The target is a PIN domain-containing protein from Cyanophyceae.

Target sequence: MADKIFIDTAAWIALLNSRDALHDKARLIMDNLMKQKHPLITTEFVLMEVADAISSPTVRSKTIDFIDNLLSLPILLIIPASQDLWKAGWQFYKQRPDKEWGLTESVL

Starting nanobody, numbered sequentially along the chain: QVQLVESGGGLVRTGGSLRLSCAASGSISGDLVFKWYRQAPGLQREWIATIHPYRPTKYASSVEGRFTGSRENEETVYLYLNNLEPEDTAVYYCEVQRIGYIDSYWGQGTQVTVSS

Here is the predicted structure of the unmutated complex.
């Protein structure tokens, strides 16, 4: 059974921003995941953080379209923001700060 | 390379109908969202419809009830323009976006002219 791959804020930003140093690598990884129909996971908290990080008015509409389209991507599970998720995430942070969670690594 | 080809524009009388088409070709795959826009002379480009692979077609209020979008297949969509009015005169553009990617592609547009 294939584990889900968690996509964090930095990974989404790399996909969104064509000037990001990791943009091309992120697209290649996403291409492979899409071809394999590999299960993906993210959270509403992560997507809110992505939206907050994009401050330029010239790219805002593209960012909105990108995120709106993600809401319907069949292989992507988006975990709703909740107080339970916040509490679980905060407890995890306190015990194991700063684990890197990339496009190719799974959490769940 | 991805190419979008719009077609079906032309001259019609008030009350007439046209069918526009937008076909994506080349090396594009995945879940495609098609959007229709129009731009009349001297005005800003206006969104008019979104044809989604997994959700109902959405329309701008200015055209709802008169325009109908449909998907022929994964790479081709139609926009049926009914009960046309002179205010519908514009260049109609198609845009395609691939879900999960930032890139979008545009056609060159097709002219629709509605005479009174």

All structures and changes in binding described here are computed, not measured.

## Step 1: Positions 52, 100 and 102

What happens if the binder changes His52 to Leu, Gly100 to Ile and Ile102 to Trp? His52, in CDR2, hydrogen-bonds to the target's Ser72. In CDR3, Gly100 only grazes the target, while Ile102 packs against its Leu16, Lys62 and Phe66.

Computed binding goes down. Ile100 and Trp102 find new nonpolar contacts, but the Ser72 hydrogen bond goes and the binder's Tyr101 leaves target Asp31 and Met34. Added bulk may displace the loop.

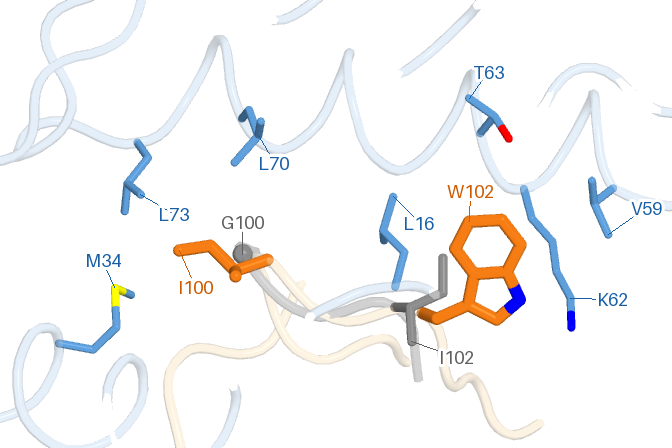
Ile102 to Trp and Gly100 to Ile near target Leu16, Met34 and Leu70, with old side chains gray, new ones orange and target residues blue. In every panel, a dashed line is a polar contact in that particular model; the discussion ignores those that don't recur across predictions.

## Step 2: Positions 98 and 102

How about Arg98 to Lys with Ile102 to Arg? Arg98, in CDR3, sits near the target's like-charged Arg27, and Ile102 rests on a largely nonpolar patch.

The variant is predicted to bind far worse and has no reliable placement. A positive charge beside target Lys62 is a plausible cause.

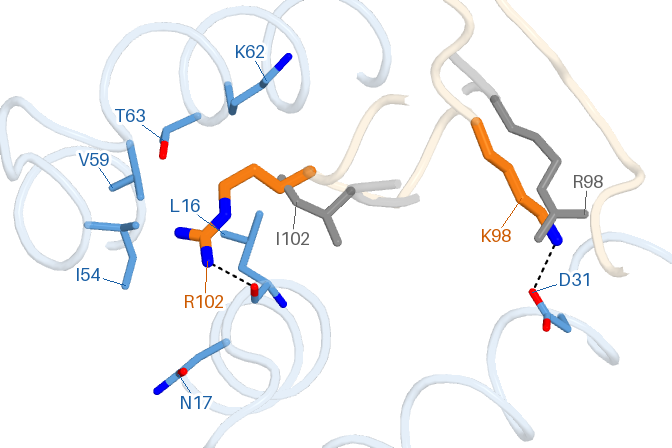
Ile102 to Arg and Arg98 to Lys, with target Leu16, Asp31 and Lys62.

## Step 3: Positions 31 and 102

What follows from Asp31 to Pro and Ile102 to Leu? The binder's Asp31, in CDR1, brushes target Leu73 and Pro74, while Ile102 meets Leu16, Lys62 and Phe66.

Computed binding goes up, and this design becomes the parent. Leu102 keeps those partners, Pro31 hardly touches the target, and Tyr101 gains packing on target Leu15. Removing a charge near nonpolar residues may help, but neither substitution is isolated.

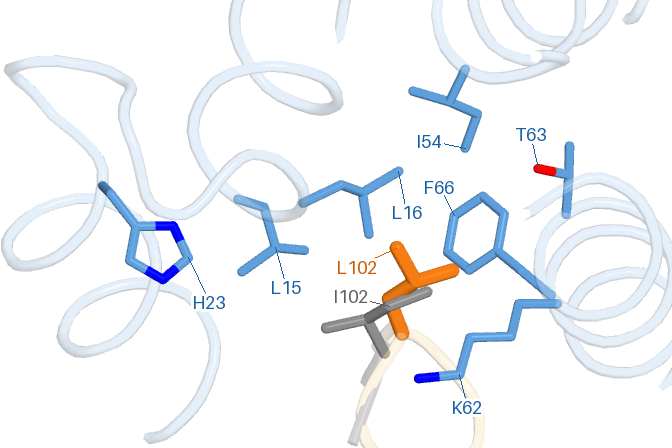
Ile102 to Leu among target Leu16, Lys62 and Phe66.

## Step 4: Positions 33 and 100

What do Val33 to Asn and Gly100 to Asp do? Val33, in CDR1, skims target Asn69, and Gly100 lies loosely against Trp12, Leu15, Met34, Phe66 and Leu70.

The predicted effect is strongly negative. Asn33 still makes little contact, while Asp100 puts a charge against target Met34 and near the like-charged Asp31, probably an unfavorable setting.

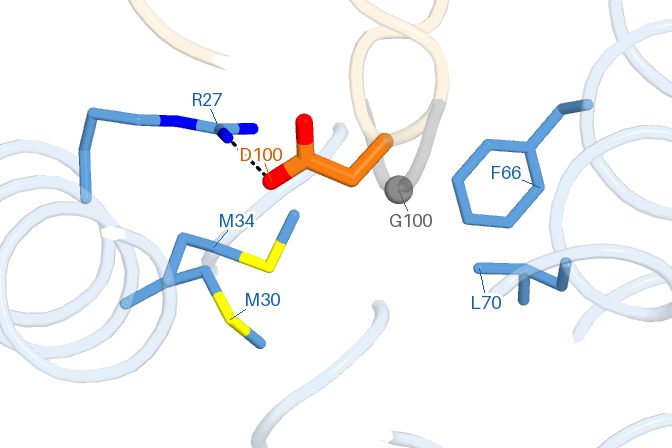
Gly100 to Asp, with target Met30, Met34 and Phe66.

## Step 5: Positions 102 and 104

Does it matter if we change Leu102 to Ile and Ser104 to Gly? Leu102 contacts target Leu16, Lys62 and Phe66, and Ser104 just reaches Lys62.

This is a much poorer predicted binder. Ile102 loses Phe66, Gly104 has no lasting contact, and Tyr101 leaves target Leu15. Glycine may loosen CDR3, though the two effects cannot be separated.

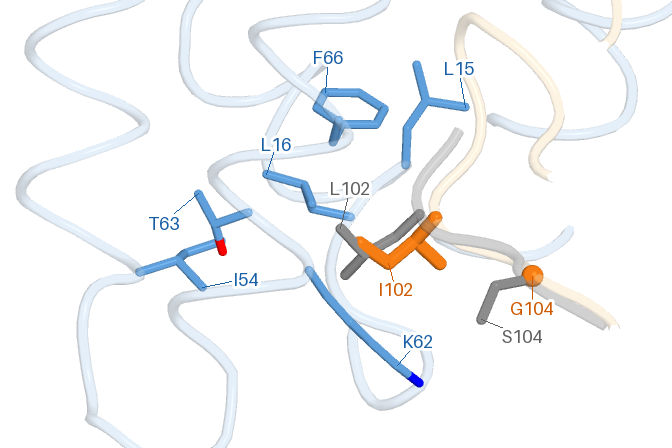
Leu102 to Ile and Ser104 to Gly, with target Leu16, Lys62 and Phe66.

## Step 6: Positions 54 and 101

What about Tyr54 to Asn and Tyr101 to Trp? Tyr54, in CDR2, lies on target Ser72 and Pro74. Tyr101 packs against Leu15, Arg27, Met30 and Met34 and hydrogen-bonds to the target's Asp31, including its backbone.

Computed binding falls sharply. Asn54 bonds to Ser72 but gives up Pro74, and Trp101 loses Leu15, Met34 and the hydrogen bonds. Tryptophan apparently cannot replace tyrosine's ring and hydroxyl.

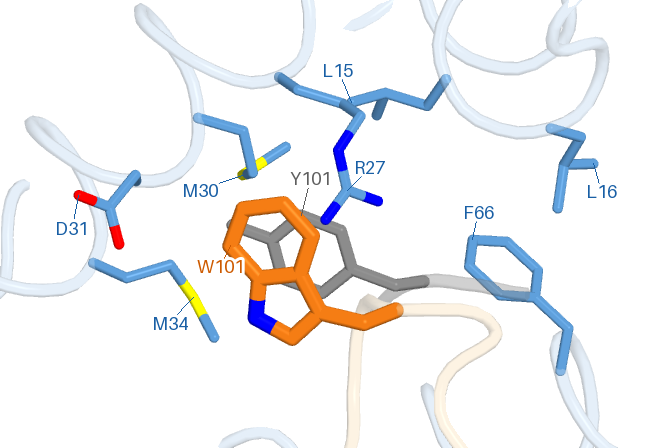
Tyr101 to Trp beside target Arg27, Met30 and Asp31.

## Step 7: Positions 55 and 101

How does Arg55 to Tyr with Tyr101 to Ile fare? Arg55, in CDR2, rests on target Ser72, and Tyr101 both packs and hydrogen-bonds around target Asp31.

The pair is expected to reduce affinity greatly, and no dependable complex emerges. Isoleucine has no side-chain hydrogen-bonding group, which may contribute.

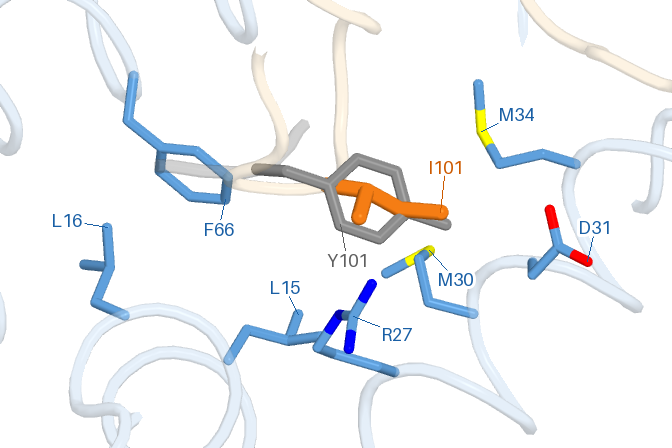
Tyr101 to Ile, with target Met30, Asp31 and Met34.

## Step 8: Positions 97 and 99

What if CDR3 takes Gln97 to His and Ile99 to Tyr? Gln97 hydrogen-bonds to target Asp65 and Asn69, while Ile99 packs on Asn69 and Leu73.

The design is predicted to bind much worse, with its position uncertain. Rings may fit poorly against this target helix, but there are no trustworthy contacts to check.

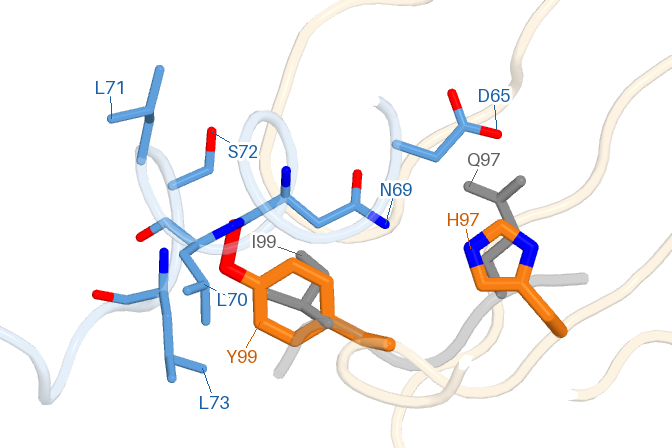
Ile99 to Tyr and Gln97 to His, with target Asp65, Asn69 and Leu73.

## Step 9: Positions 54, 100 and 101

Where do Tyr54 to Gln, Gly100 to Ser and Tyr101 to Asn lead? Tyr54 covers target Ser72 and Pro74, Gly100 lightly touches nonpolar residues, and Tyr101 spans Leu15 to Met34.

Computed binding drops steeply. Ser100 meets target Met34, but Gln54 holds no stable contact and Asn101 only grazes the surface. The smaller amides probably cannot replace the rings' packing.

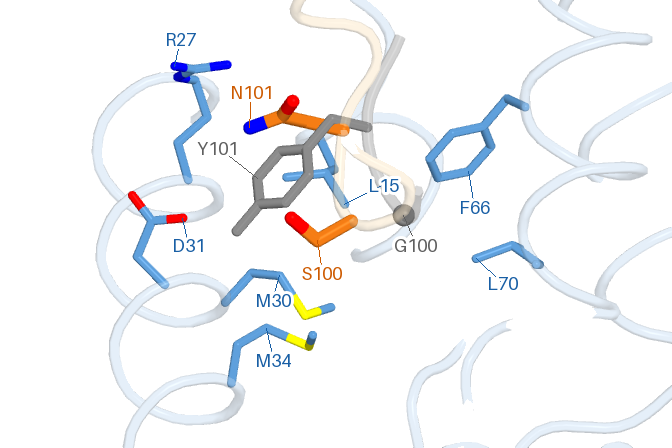
Tyr101 to Asn and Gly100 to Ser, with target Leu15, Asp31 and Met34.

## Step 10: Positions 55 and 97

What comes of Arg55 to Ile and Gln97 to Lys? Arg55 leans on target Ser72, and Gln97 links Asp65 and Asn69.

The predicted effect is very negative, with no convincing binding arrangement. Lysine could pair with Asp65, but unlike glutamine's amide it cannot both donate and accept hydrogen bonds, which may matter here.

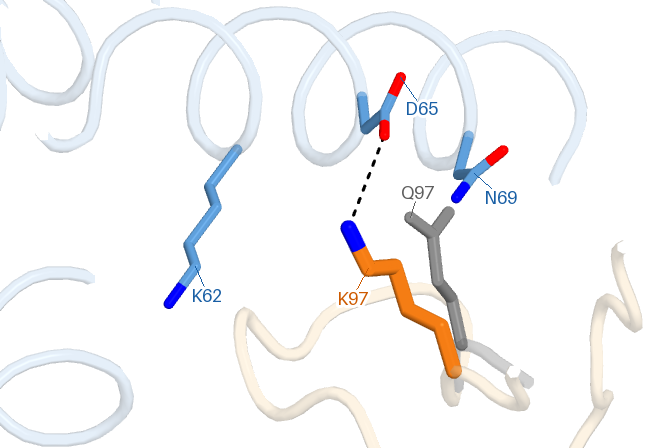
Gln97 to Lys, with target Lys62, Asp65 and Asn69.

## Step 11: Positions 55, 99 and 101

And Arg55 to Leu, Ile99 to Val and Tyr101 to Trp? The old residues touch target Ser72, the Asn69 and Leu73 pair, and the Asp31 region, respectively.

The result is a far poorer predicted binder that cannot be placed reliably. Trp101 also accompanied the loss in step 6, making it a suspect, though not the only one.

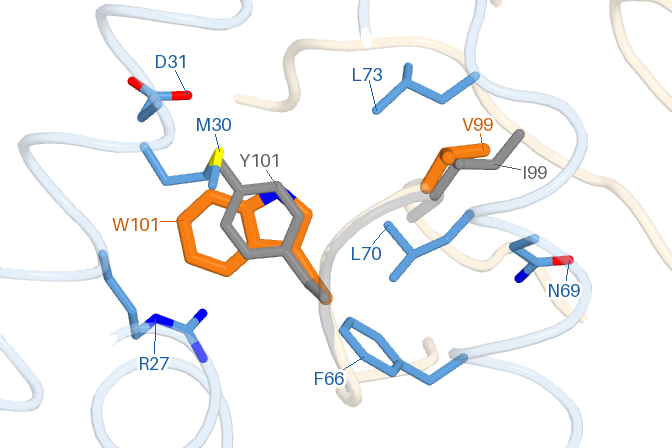
Tyr101 to Trp and Ile99 to Val, with target Asp31, Asn69 and Leu73.

## Step 12: Positions 52, 54 and 102

What is the effect of His52 to Asn, Tyr54 to Phe and Leu102 to Ile? His52 bonds to target Ser72, Tyr54 packs on Ser72 and Pro74, and Leu102 meets Leu16, Lys62 and Phe66.

The variant is predicted to bind better and becomes the parent. Asn52 preserves the hydrogen bond, Phe54 adds target Leu73, and Ile102 retains Leu102's partners. The binder's Ser104 now bonds to Lys62. Phenylalanine may suit this nonpolar target loop, though credit cannot be assigned. Ile102 is evidently tolerated here, which casts suspicion on Gly104 in step 5.

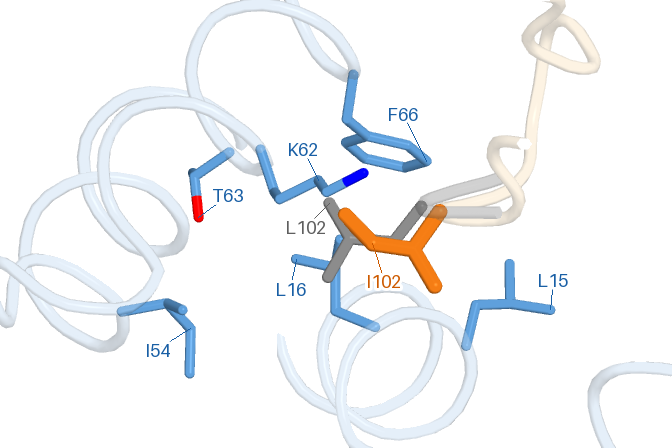
Leu102 to Ile among target Leu16, Lys62 and Phe66.

## Step 13: Positions 52, 100 and 101

How do Asn52 to Leu, Gly100 to Leu and Tyr101 to Leu perform? Asn52 bonds to target Ser72, Gly100 makes only glancing contact, and Tyr101 bonds to Met30 and Asp31.

Computed binding goes down a long way. Leu100 packs on target Trp12, Met30, Met34 and Leu73, and Leu101 makes a backbone hydrogen bond to Arg27. Those gains apparently cannot offset the lost bonds to Ser72, Met30 and Asp31.

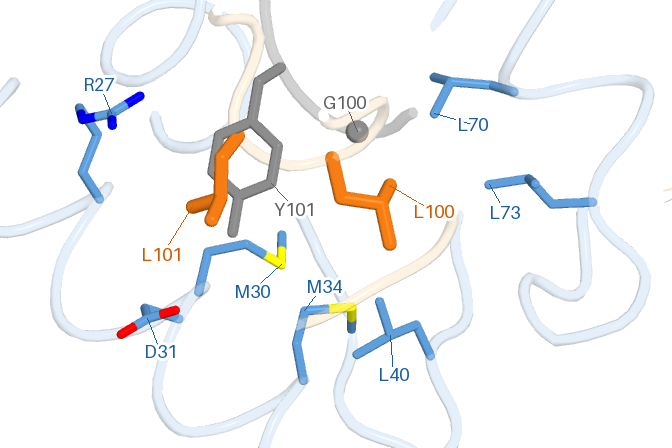
Tyr101 to Leu and Gly100 to Leu, with target Met30, Asp31 and Met34.

## Step 14: Positions 101 and 102

What happens with Tyr101 to Arg and Ile102 to Leu? Tyr101 lies against target Arg27, Met30, Asp31 and Met34, and Ile102 against Leu16, Lys62 and Phe66.

The change is expected to reduce affinity. Arg101 forms a salt bridge with target Asp31 but sits against the like-charged Arg27, which loses its bridge to the binder's Asp103. Leu102 trades Phe66 for Ile54. The new bridge probably costs more than it returns.

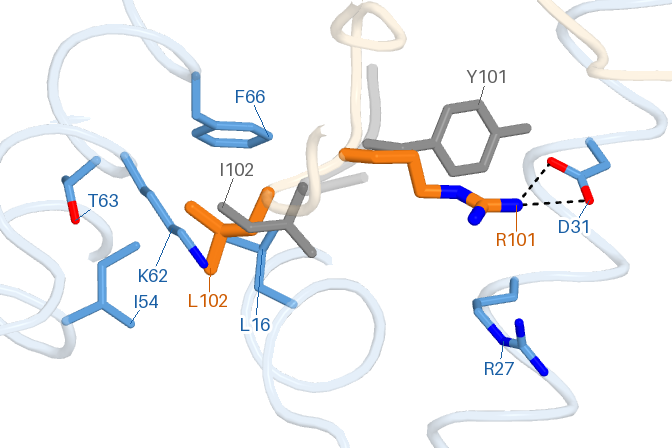
Tyr101 to Arg and Ile102 to Leu, with target Arg27, Asp31 and Ile54.

## Step 15: Positions 54 and 99

What about Phe54 to Trp with Ile99 to Leu? Phe54 covers target Ser72, Leu73 and Pro74, while Ile99 touches Asn69 and Leu73.

Computed binding declines steeply, and no credible complex is found. Both substitutions preserve chemical character, so shape may be responsible.

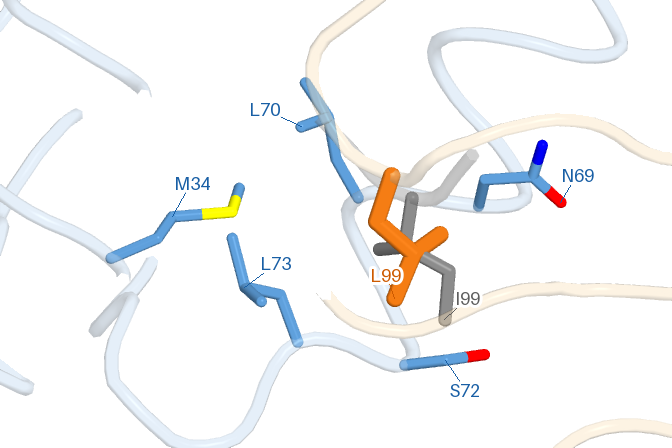
Ile99 to Leu, with target Asn69, Leu70 and Leu73.

## Step 16: Positions 33 and 102

How does the parent respond to Val33 to Asn and Ile102 to Leu? Val33 now packs on target Asn69, and Ile102 on Leu16, Lys62 and Phe66.

The pair is expected to enhance affinity, giving a new parent. Asn33 adds a hydrogen bond to Asn69, Leu102 exchanges Lys62 for Ile54, and Tyr101 regains Leu15, although Ser104 loses its bond. Pairing two amides plausibly helps. Asn33 also appeared in step 4, suggesting that Asp100, or the different parent, explains that loss.

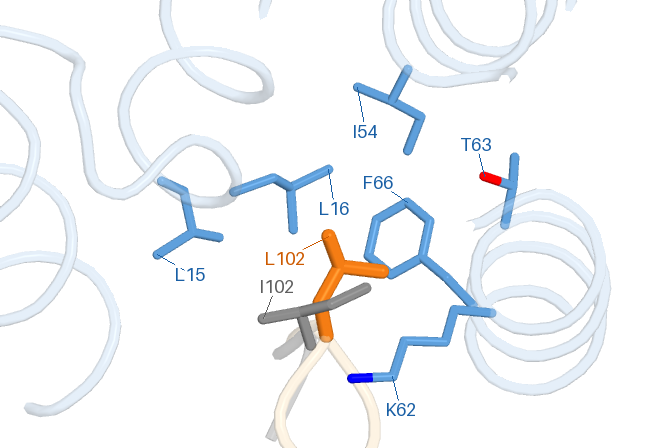
Ile102 to Leu among target Leu16, Ile54 and Phe66.

## Step 17: Positions 54, 98 and 101

What do Phe54 to Tyr, Arg98 to Asp and Tyr101 to Gly bring? Phe54 rests on target Ser72 through Pro74. Arg98, though near Arg27, now forms a salt bridge with target Asp31, to which Tyr101 also bonds.

The design is predicted to bind far worse and has no reliable placement. Removing the ring and reversing the charge probably strips away both links to Asp31.

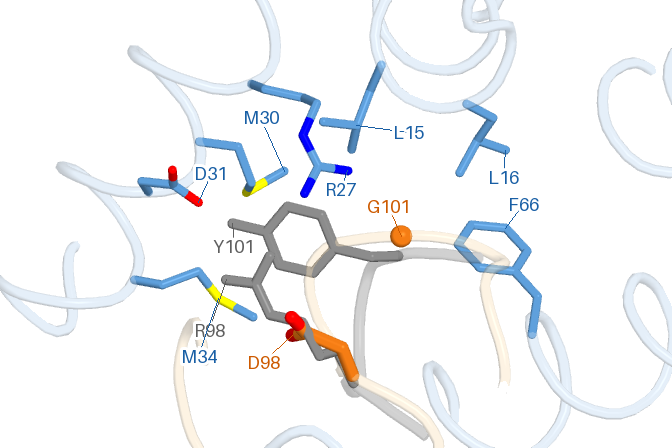
Tyr101 to Gly and Arg98 to Asp, laid onto the parent's pose, with target Arg27, Asp31 and Met34.

## The resulting design

The best design, from step 16, is predicted to bind far better than the start. It carries Asp31 to Pro, Val33 to Asn, His52 to Asn, Tyr54 to Phe and Ile102 to Leu.

Final sequence: QVQLVESGGGLVRTGGSLRLSCAASGSISGPLNFKWYRQAPGLQREWIATINPFRPTKYASSVEGRFTGSRENEETVYLYLNNLEPEDTAVYYCEVQRIGYLDSYWGQGTQVTVSS

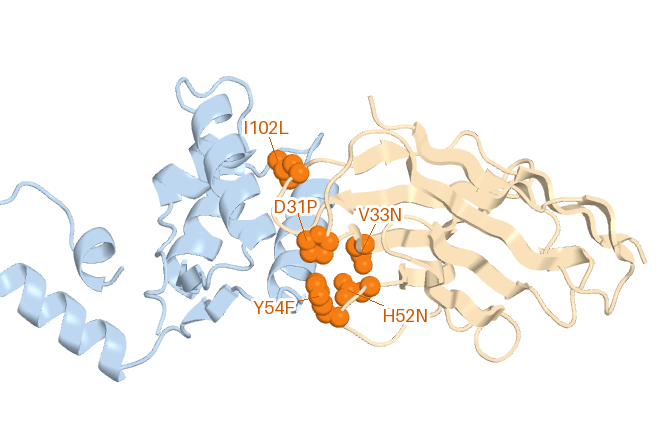
The final complex, target pale blue and binder pale orange, with side chains that differ from the start as orange spheres.

So what does this target want? Substitutions always came in groups, so the lessons are inferences. In CDR3, the predictions favor Tyr101 for packing on target Leu15, Met30 and Met34 while bonding to Asp31, Leu or Ile at 102 against Leu16 and Phe66, Ile99 against Leu73, and glycine at 100.

They favor polar partners elsewhere: the binder's Gln97 and Asn33 at target Asn69, and Asn52 at Ser72, with Phe54 covering the neighboring loop. Salt bridges join binder Lys35, Arg98 and Asp103 to target Asp65, Asp31 and Arg27, respectively.

The predictions argue against replacing Tyr101, Gln97, Ile99 or Arg55, adding a side chain at 100, or putting charge or extra bulk at 102.